Mutations in a minibinder against an Enterococcus tetratricopeptide repeat protein

A phenylalanine set between two tyrosines marks this largely helical site on a tetratricopeptide repeat protein from Enterococcus. Nothing here has been tested at the bench: the structures and all effects on binding are computed.

The target sequence is MDKYLLNSTYIPLLISAKSCLEKRDFYLANKKILSAIHACFDRPEAYNLLGICYELQGKRKEAIKYFRISYFYDQSFVPASVNLQRIIENINKEIDFGI

The starting binder is NKKEKKIAKKTIKKAKKLAKKAKKLKAKANGTEEDIDKILELLQEGLDAIGDYFDALLPIDDPDYPTKPIKPDPNVKAVLDAFKELYNILRQQ

In silico complex, binder last:
Amino acid sequence: MDKYLLNSTYIPLLISAKSCLEKRDFYLANKKILSAIHACFDRPEAYNLLGICYELQGKRKEAIKYFRISYFYDQSFVPASVNLQRIIENINKEIDFGI
Amino acid sequence: NKKEKKIAKKTIKKAKKLAKKAKKLKAKANGTEEDIDKILELLQEGLDAIGDYFDALLPIDDPDYPTKPIKPDPNVKAVLDAFKELYNILRQQ
């Protein structure tokens, strides 16, 4: 049952949200990311994208909040720790979408 | 410890207020796009509250940040359980 939501809803929403972020459509990206979280509350990927969504809008404090939530749900999810380190230390590295 | 318990209690109160709003929303919801948007708005408010709670536990200016994970101690678990209640209400049919 949870595998069905993951493959039928969560992952497609993440892919669509990443596309929206690349086009800088933050309203639609945010809606798709929240829909993914609504489907799968305790996975790190959607929170990482939410952090990126806020970072690209220049909302650094909010971005850190969501990267930290991503890291909380899965400390082995490298993209969240990379993005946290990058944004806090001002490291000039590419955003890690994690997908 | 005493400060962490106070922050947790405040955050749990926020979660319960959001859960009350969610129950009211779900009682009237008809699956419209407007209803879905309201569900997502309440979800966003809950996530913001969790983030604010984590910031209070480990501020960005802490020398251990960001390498120190938030540990799921009894206070953290109680906070997350309160928001899990909100999540379950929002997810119900």

That phenylalanine, target Phe72, meets binder Phe54, Ile70, Val76 and Leu80. The binder's second helix runs across target Leu34, Ile37 and Ile69, a loop reaches target Ile88, and the third helix meets target His38 and Phe41. Mutations always refer to the binder, and each variant is built on and compared with the best design so far.

The binder bearing Y65I and P69G is predicted to stick about as well as the starting design. In the loop, Ile65 keeps the tyrosine's contact with target Ile88 but exchanges Ile64 and Arg68 for Leu84. Gly69 gives up the proline's packing against target Gln75. These loop contacts appear negotiable, and the starting design stays.

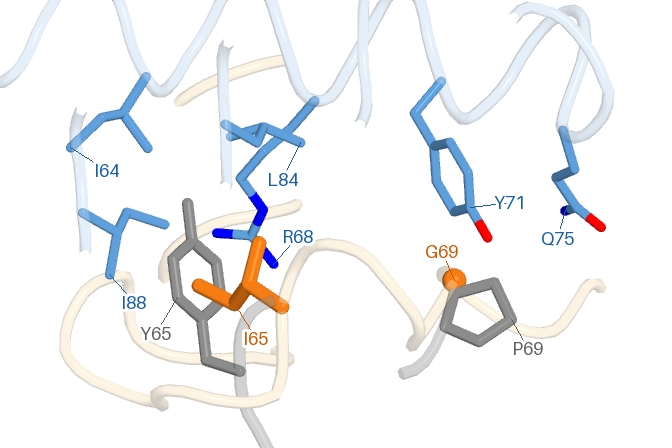
Y65I and P69G near target Ile64, Arg68, Gln75, Leu84 and Ile88, with old side chains gray, new ones orange and target residues blue. The close-ups each come from a single predicted structure, whose polar contacts are dashed; the description keeps to bonds found in a majority of the models.

Provided L58Q and T67L are present, the modelled hold tightens. Gln58 retains the backbone hydrogen bond to target Arg68, and Leu67, like the threonine, only grazes target Tyr71, so neither explains the gain directly. Elsewhere, binder Ile60 replaces Tyr65 against target Ile64, and binder Arg91 bonds to the backbone of target His38. Both mutations are carried forward.

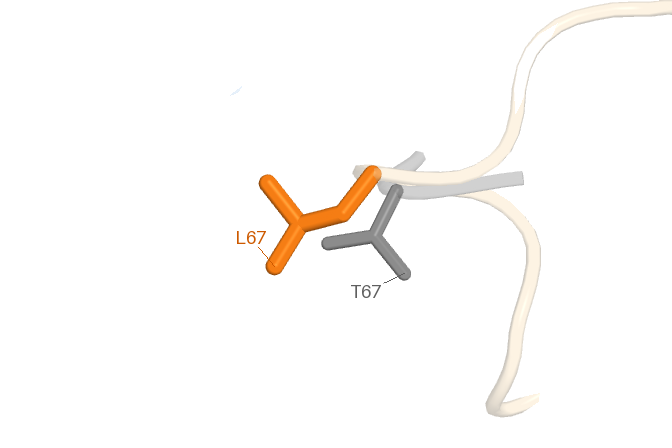
T67L, with no target residue near enough to draw.

With F54Y and L90F, predicted binding suffers badly. Tyr54 keeps the phenylalanine's contacts with target Arg68, Ile69 and Phe72, while Phe90, on the third helix, packs against target His38 but loses the leucine's backbone hydrogen bond to it. Binder Gln44 and Leu47 also lose contacts, suggesting that the added bulk unseats the second helix. The pair is dropped.

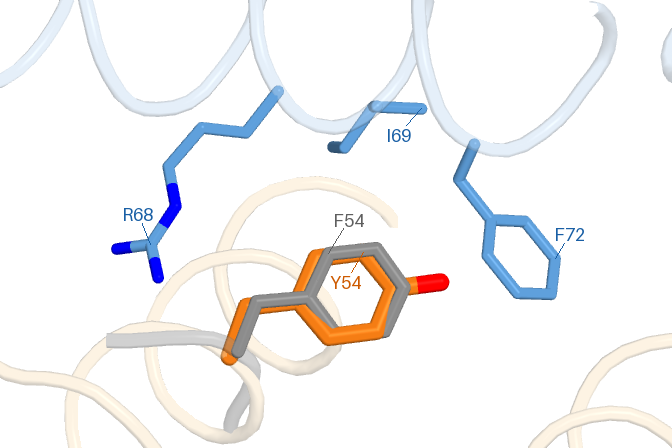
F54Y beside target Arg68, Ile69 and Phe72.

A binder carrying L47R and Y65S is expected to stick far worse. Leu47, on the second helix, lay against target Ile37 and Tyr47. Arginine reaches target Asn30 but brings a charge among Leu34, Ile37 and Leu50, probably at a cost. Ser65 also abandons the tyrosine's contacts with target Arg68 and Ile88, so the blame may be shared.

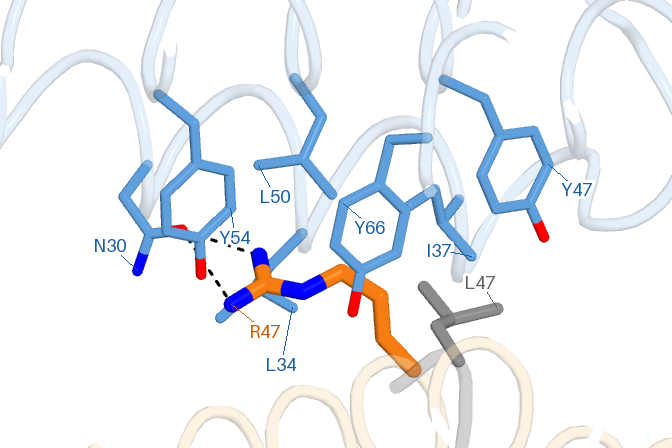
L47R among target Asn30, Leu34, Ile37, Tyr47, Leu50 and Tyr66.

Given L40M and L43R, the computed grip loosens greatly. Met40 still covers target Leu34, but Arg43 trades the leucine's packing on target Ile37 for a hydrogen bond to His38, and binder Asp37 loses its salt bridge to target Lys31. A polar bond seems a poor substitute for nonpolar cover here.

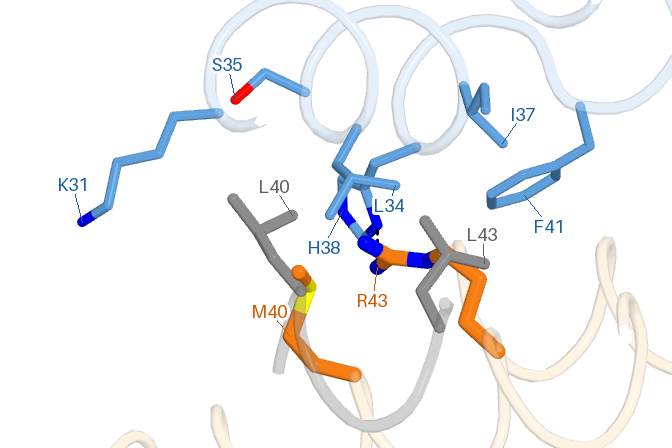
L43R and L40M near target Lys31, Leu34, Ile37 and His38.

As for I60E and R91K, predicted binding is essentially unaffected. Glu60 lets go of target Ile64 and Ile88, and Lys91 bonds to the backbone of target Ala39 instead of His38. New packing by binder Pro66 on target Arg68 and Leu84 may compensate. Neither mutation is kept.

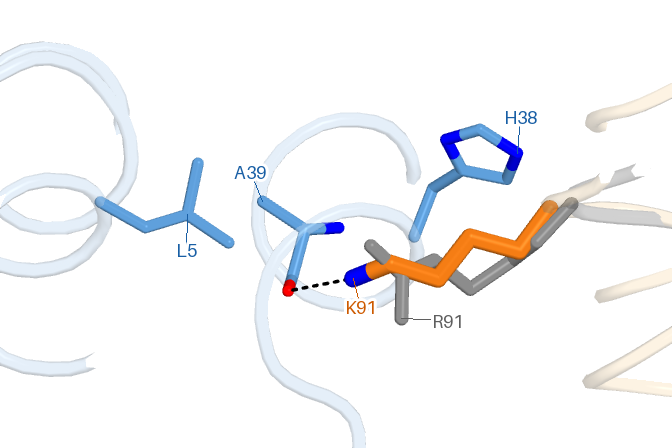
R91K near target Leu5, His38 and Ala39.

The design with D48K and Y65L should, by prediction, stick about as well as the best design so far. Lys48 forfeits the aspartate's hydrogen bond to target Tyr66 and approaches the like charge of target Lys65. Leu65 leaves target Arg68 and Ile88 for Glu89. The contacts do not explain why this costs so little, and the pair is not adopted.

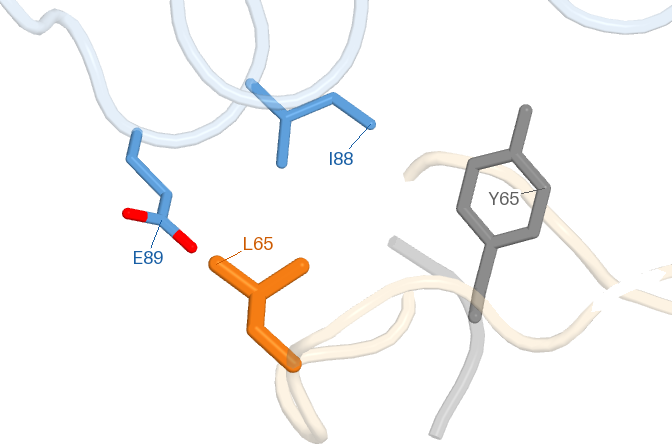
Y65L near target Ile88 and Glu89, with the old binder laid onto the new pose.

When F54Y accompanies Q58S, the modelled hold loosens. Ser58 preserves the backbone bond to target Arg68, whereas Tyr54 loses its own while still packing on target Ile69 and Phe72. Both variants containing Tyr54 fare worse, hinting that a hydroxyl is unwelcome on this nonpolar patch, although it is never tested alone.

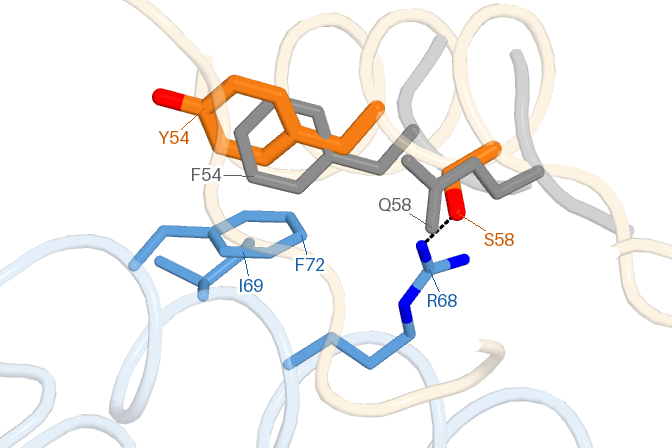
F54Y and Q58S beside target Arg68, Ile69 and Phe72.

For L40E with K68H, computed binding falls steeply. Glu40 still touches target Leu34 and adds a salt bridge to Lys31 and a hydrogen bond to Ser35. His68 loses only the lysine's faint touch on target Tyr71. Stripping water from a carboxylate beside a leucine may cost more than the new bonds repay, and binder Ile70 also leaves target Phe72.

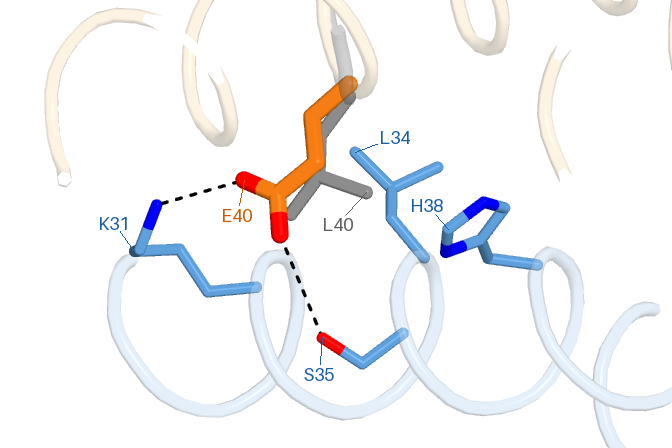
L40E near target Lys31, Leu34, Ser35 and His38.

The binder bearing P66A and L80M is predicted to stick better. Ala66 rests on target Ile88, which the proline scarcely reached, and Met80 takes over the leucine's place against target Phe72. Binder Ile60 and Leu67 gain packing on target Lys65 and Gln85, respectively, although binder Asp55 loses its salt bridge to target Arg68. Without this proline the loop may settle closer. Both mutations join the best design so far.

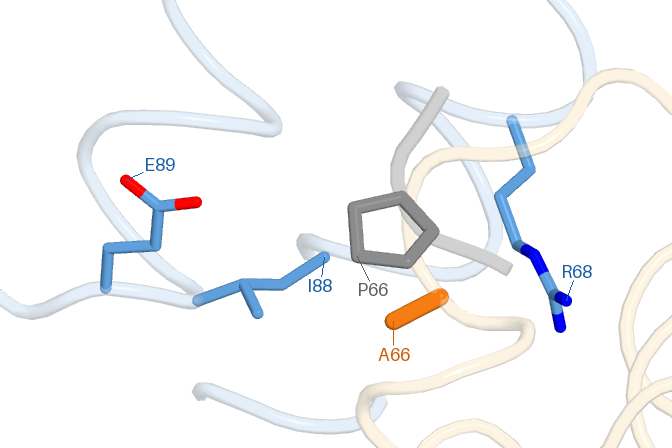
P66A near target Arg68, Ile88 and Glu89.

With D48S and I60A in place, the expected hold is about the same. Ser48 hydrogen-bonds to target Lys65 instead of Tyr66, and the smaller Ala60 keeps target Ile64 while releasing Lys61 and Lys65. Both positions again appear tolerant, and the best design so far stands.

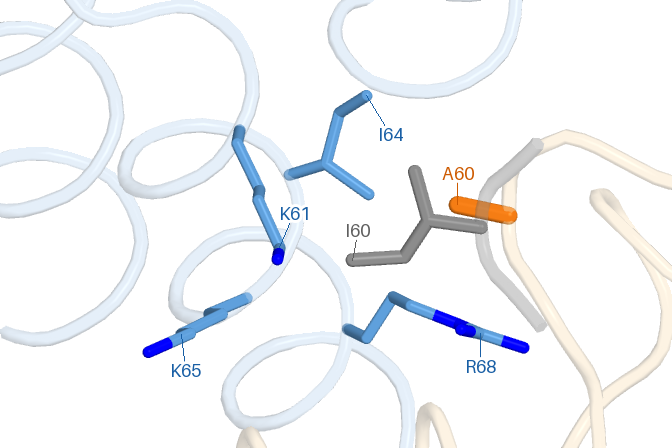
I60A near target Lys61, Ile64, Lys65 and Arg68.

In the case of D48G and G51W, predicted binding suffers severely. Gly48 loses the bond to target Tyr66. Trp51 packs on target Lys65, Tyr66 and Ile69, where glycine made almost no contact, and bonds to Tyr66. Yet binder Gln44 loses its hydrogen bonds and Leu47 leaves target Ile37, as though the large ring displaces the helix.

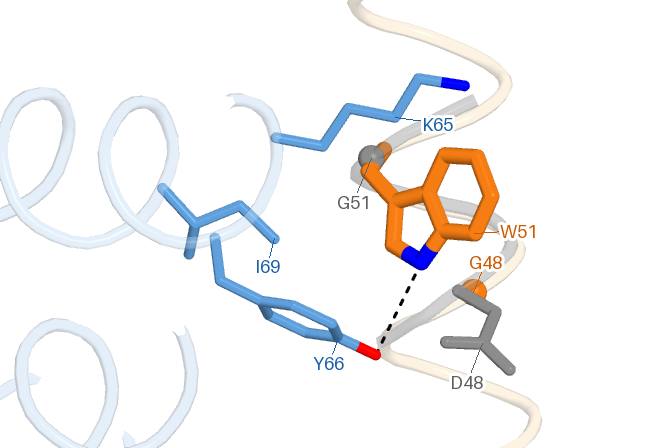
G51W and D48G beside target Lys65, Tyr66 and Ile69.

A binder with G51D and I70F is modelled as sticking far worse. Asp51 forms a salt bridge to target Arg68, and Phe70 adds packing on Arg68 to the isoleucine's contact with Phe72. Again binder Gln44 and Leu47 lose their contacts with target Asn30 and Ile37, respectively, suggesting that even a modest side chain at position 51 shifts the helix.

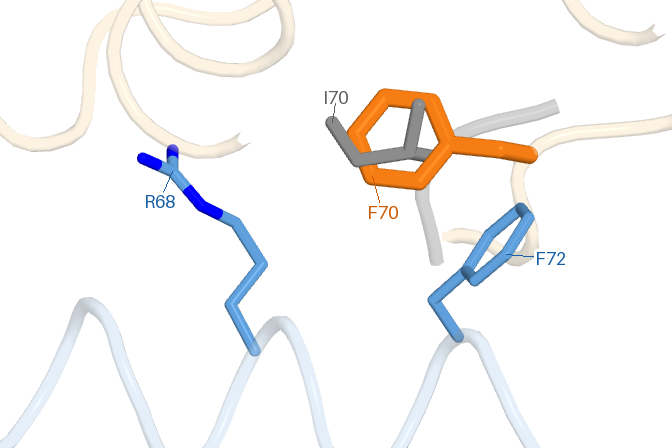
I70F beside target Arg68 and Phe72.

Once E33D and G51P are introduced, the predicted hold weakens sharply. The shorter Asp33 loses the glutamate's salt bridge to target Lys31. Pro51 presses on target Lys65, Tyr66 and Ile69, and proline also tends to distort helices. Every replacement of Gly51 fares badly, which suggests a shortage of room, though each comes with another mutation.

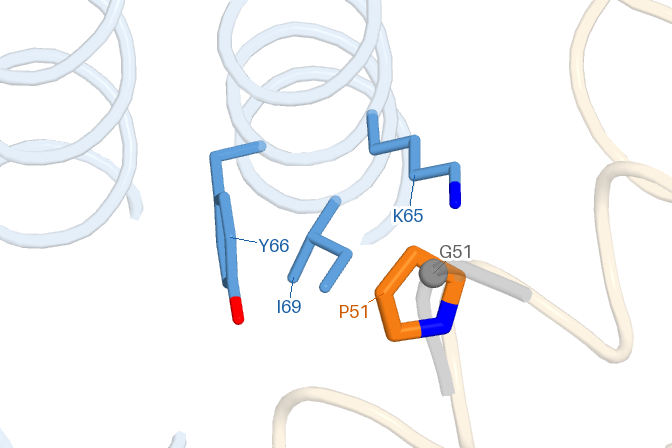
G51P beside target Lys65, Tyr66 and Ile69.

On the matter of L47I and Y87N, computed binding improves. Ile47 keeps the leucine's packing on target Ile37 and Tyr47 and adds Tyr66. Asn87 retains the tyrosine's contact with target Phe41, and its compact amide bonds to both the backbone and side chain of target His38. Binder Lys84 gains a salt bridge to target Asp42, while binder Leu90 loses its bond to target His38. Either mutation could account for the gain, and both are kept.

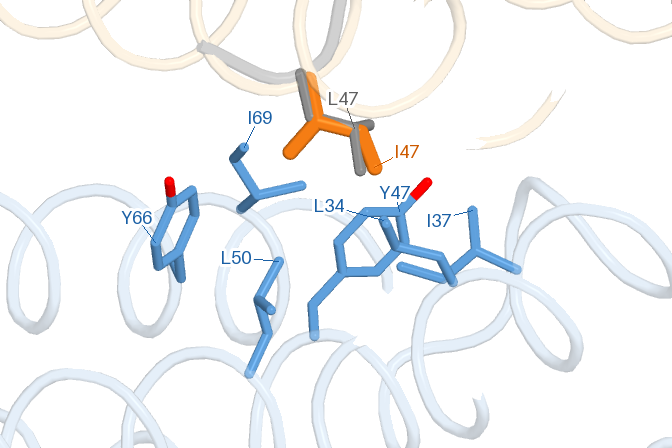
L47I among target Leu34, Ile37, Tyr47, Leu50, Tyr66 and Ile69.

The binder carrying L43F and Q44A is expected to stick less well. Phe43 touches the same target residues as the leucine, Ile37, His38 and Phe41. Ala44 still meets target Leu34 but cannot make the glutamine's hydrogen bonds to Asn30 and Tyr66. Their loss is a plausible cause, though the larger ring may contribute.

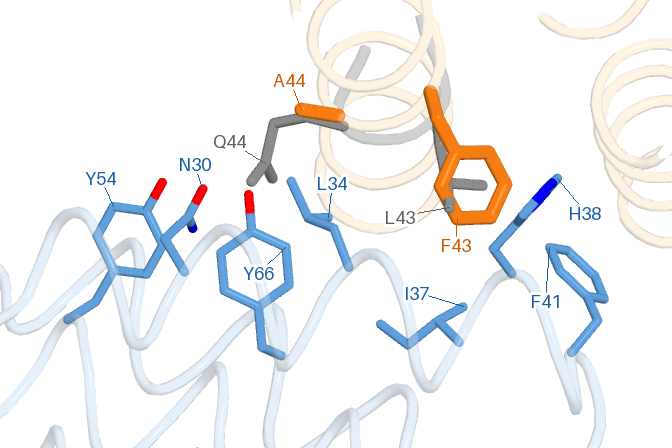
L43F and Q44A near target Asn30, Leu34, Ile37, His38, Phe41 and Tyr66.

The best design overall carries L47I, L58Q, P66A, T67L, L80M and Y87N. It is predicted to bind far better than the starting design, with a confidently modelled interface.

Its sequence is NKKEKKIAKKTIKKAKKLAKKAKKLKAKANGTEEDIDKILELLQEGIDAIGDYFDALQPIDDPDYALKPIKPDPNVKAVMDAFKELNNILRQQ

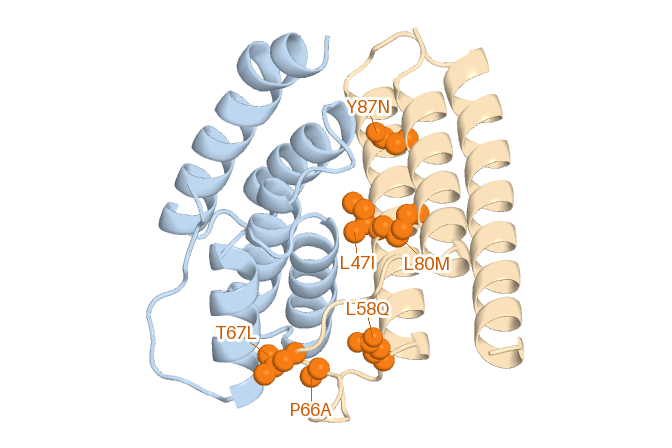
The final complex, with the target pale blue, the binder pale orange and side chains that differ from the start as orange spheres.

Allowing for the pairing of mutations, the predictions favor aliphatic side chains at binder positions 40, 43 and 47 over target Leu34 and Ile37, and nonpolar cover for target Phe72 from binder Phe54, Ile70 and Met80. They favor glycine at binder position 51, glutamine at 44 to bond with target Asn30 and Tyr66, and asparagine at 87 against target His38. Acidic binder residues 33 and 37 complement target Lys31, and binder Ala66 and Leu67 suit the surface around target Ile88, while binder positions 48, 60 and 65 allow more freedom. The predictions argue against charge at binder positions 40, 43 and 47, tyrosine at 54, and filling the space at 51, even when doing so adds contacts.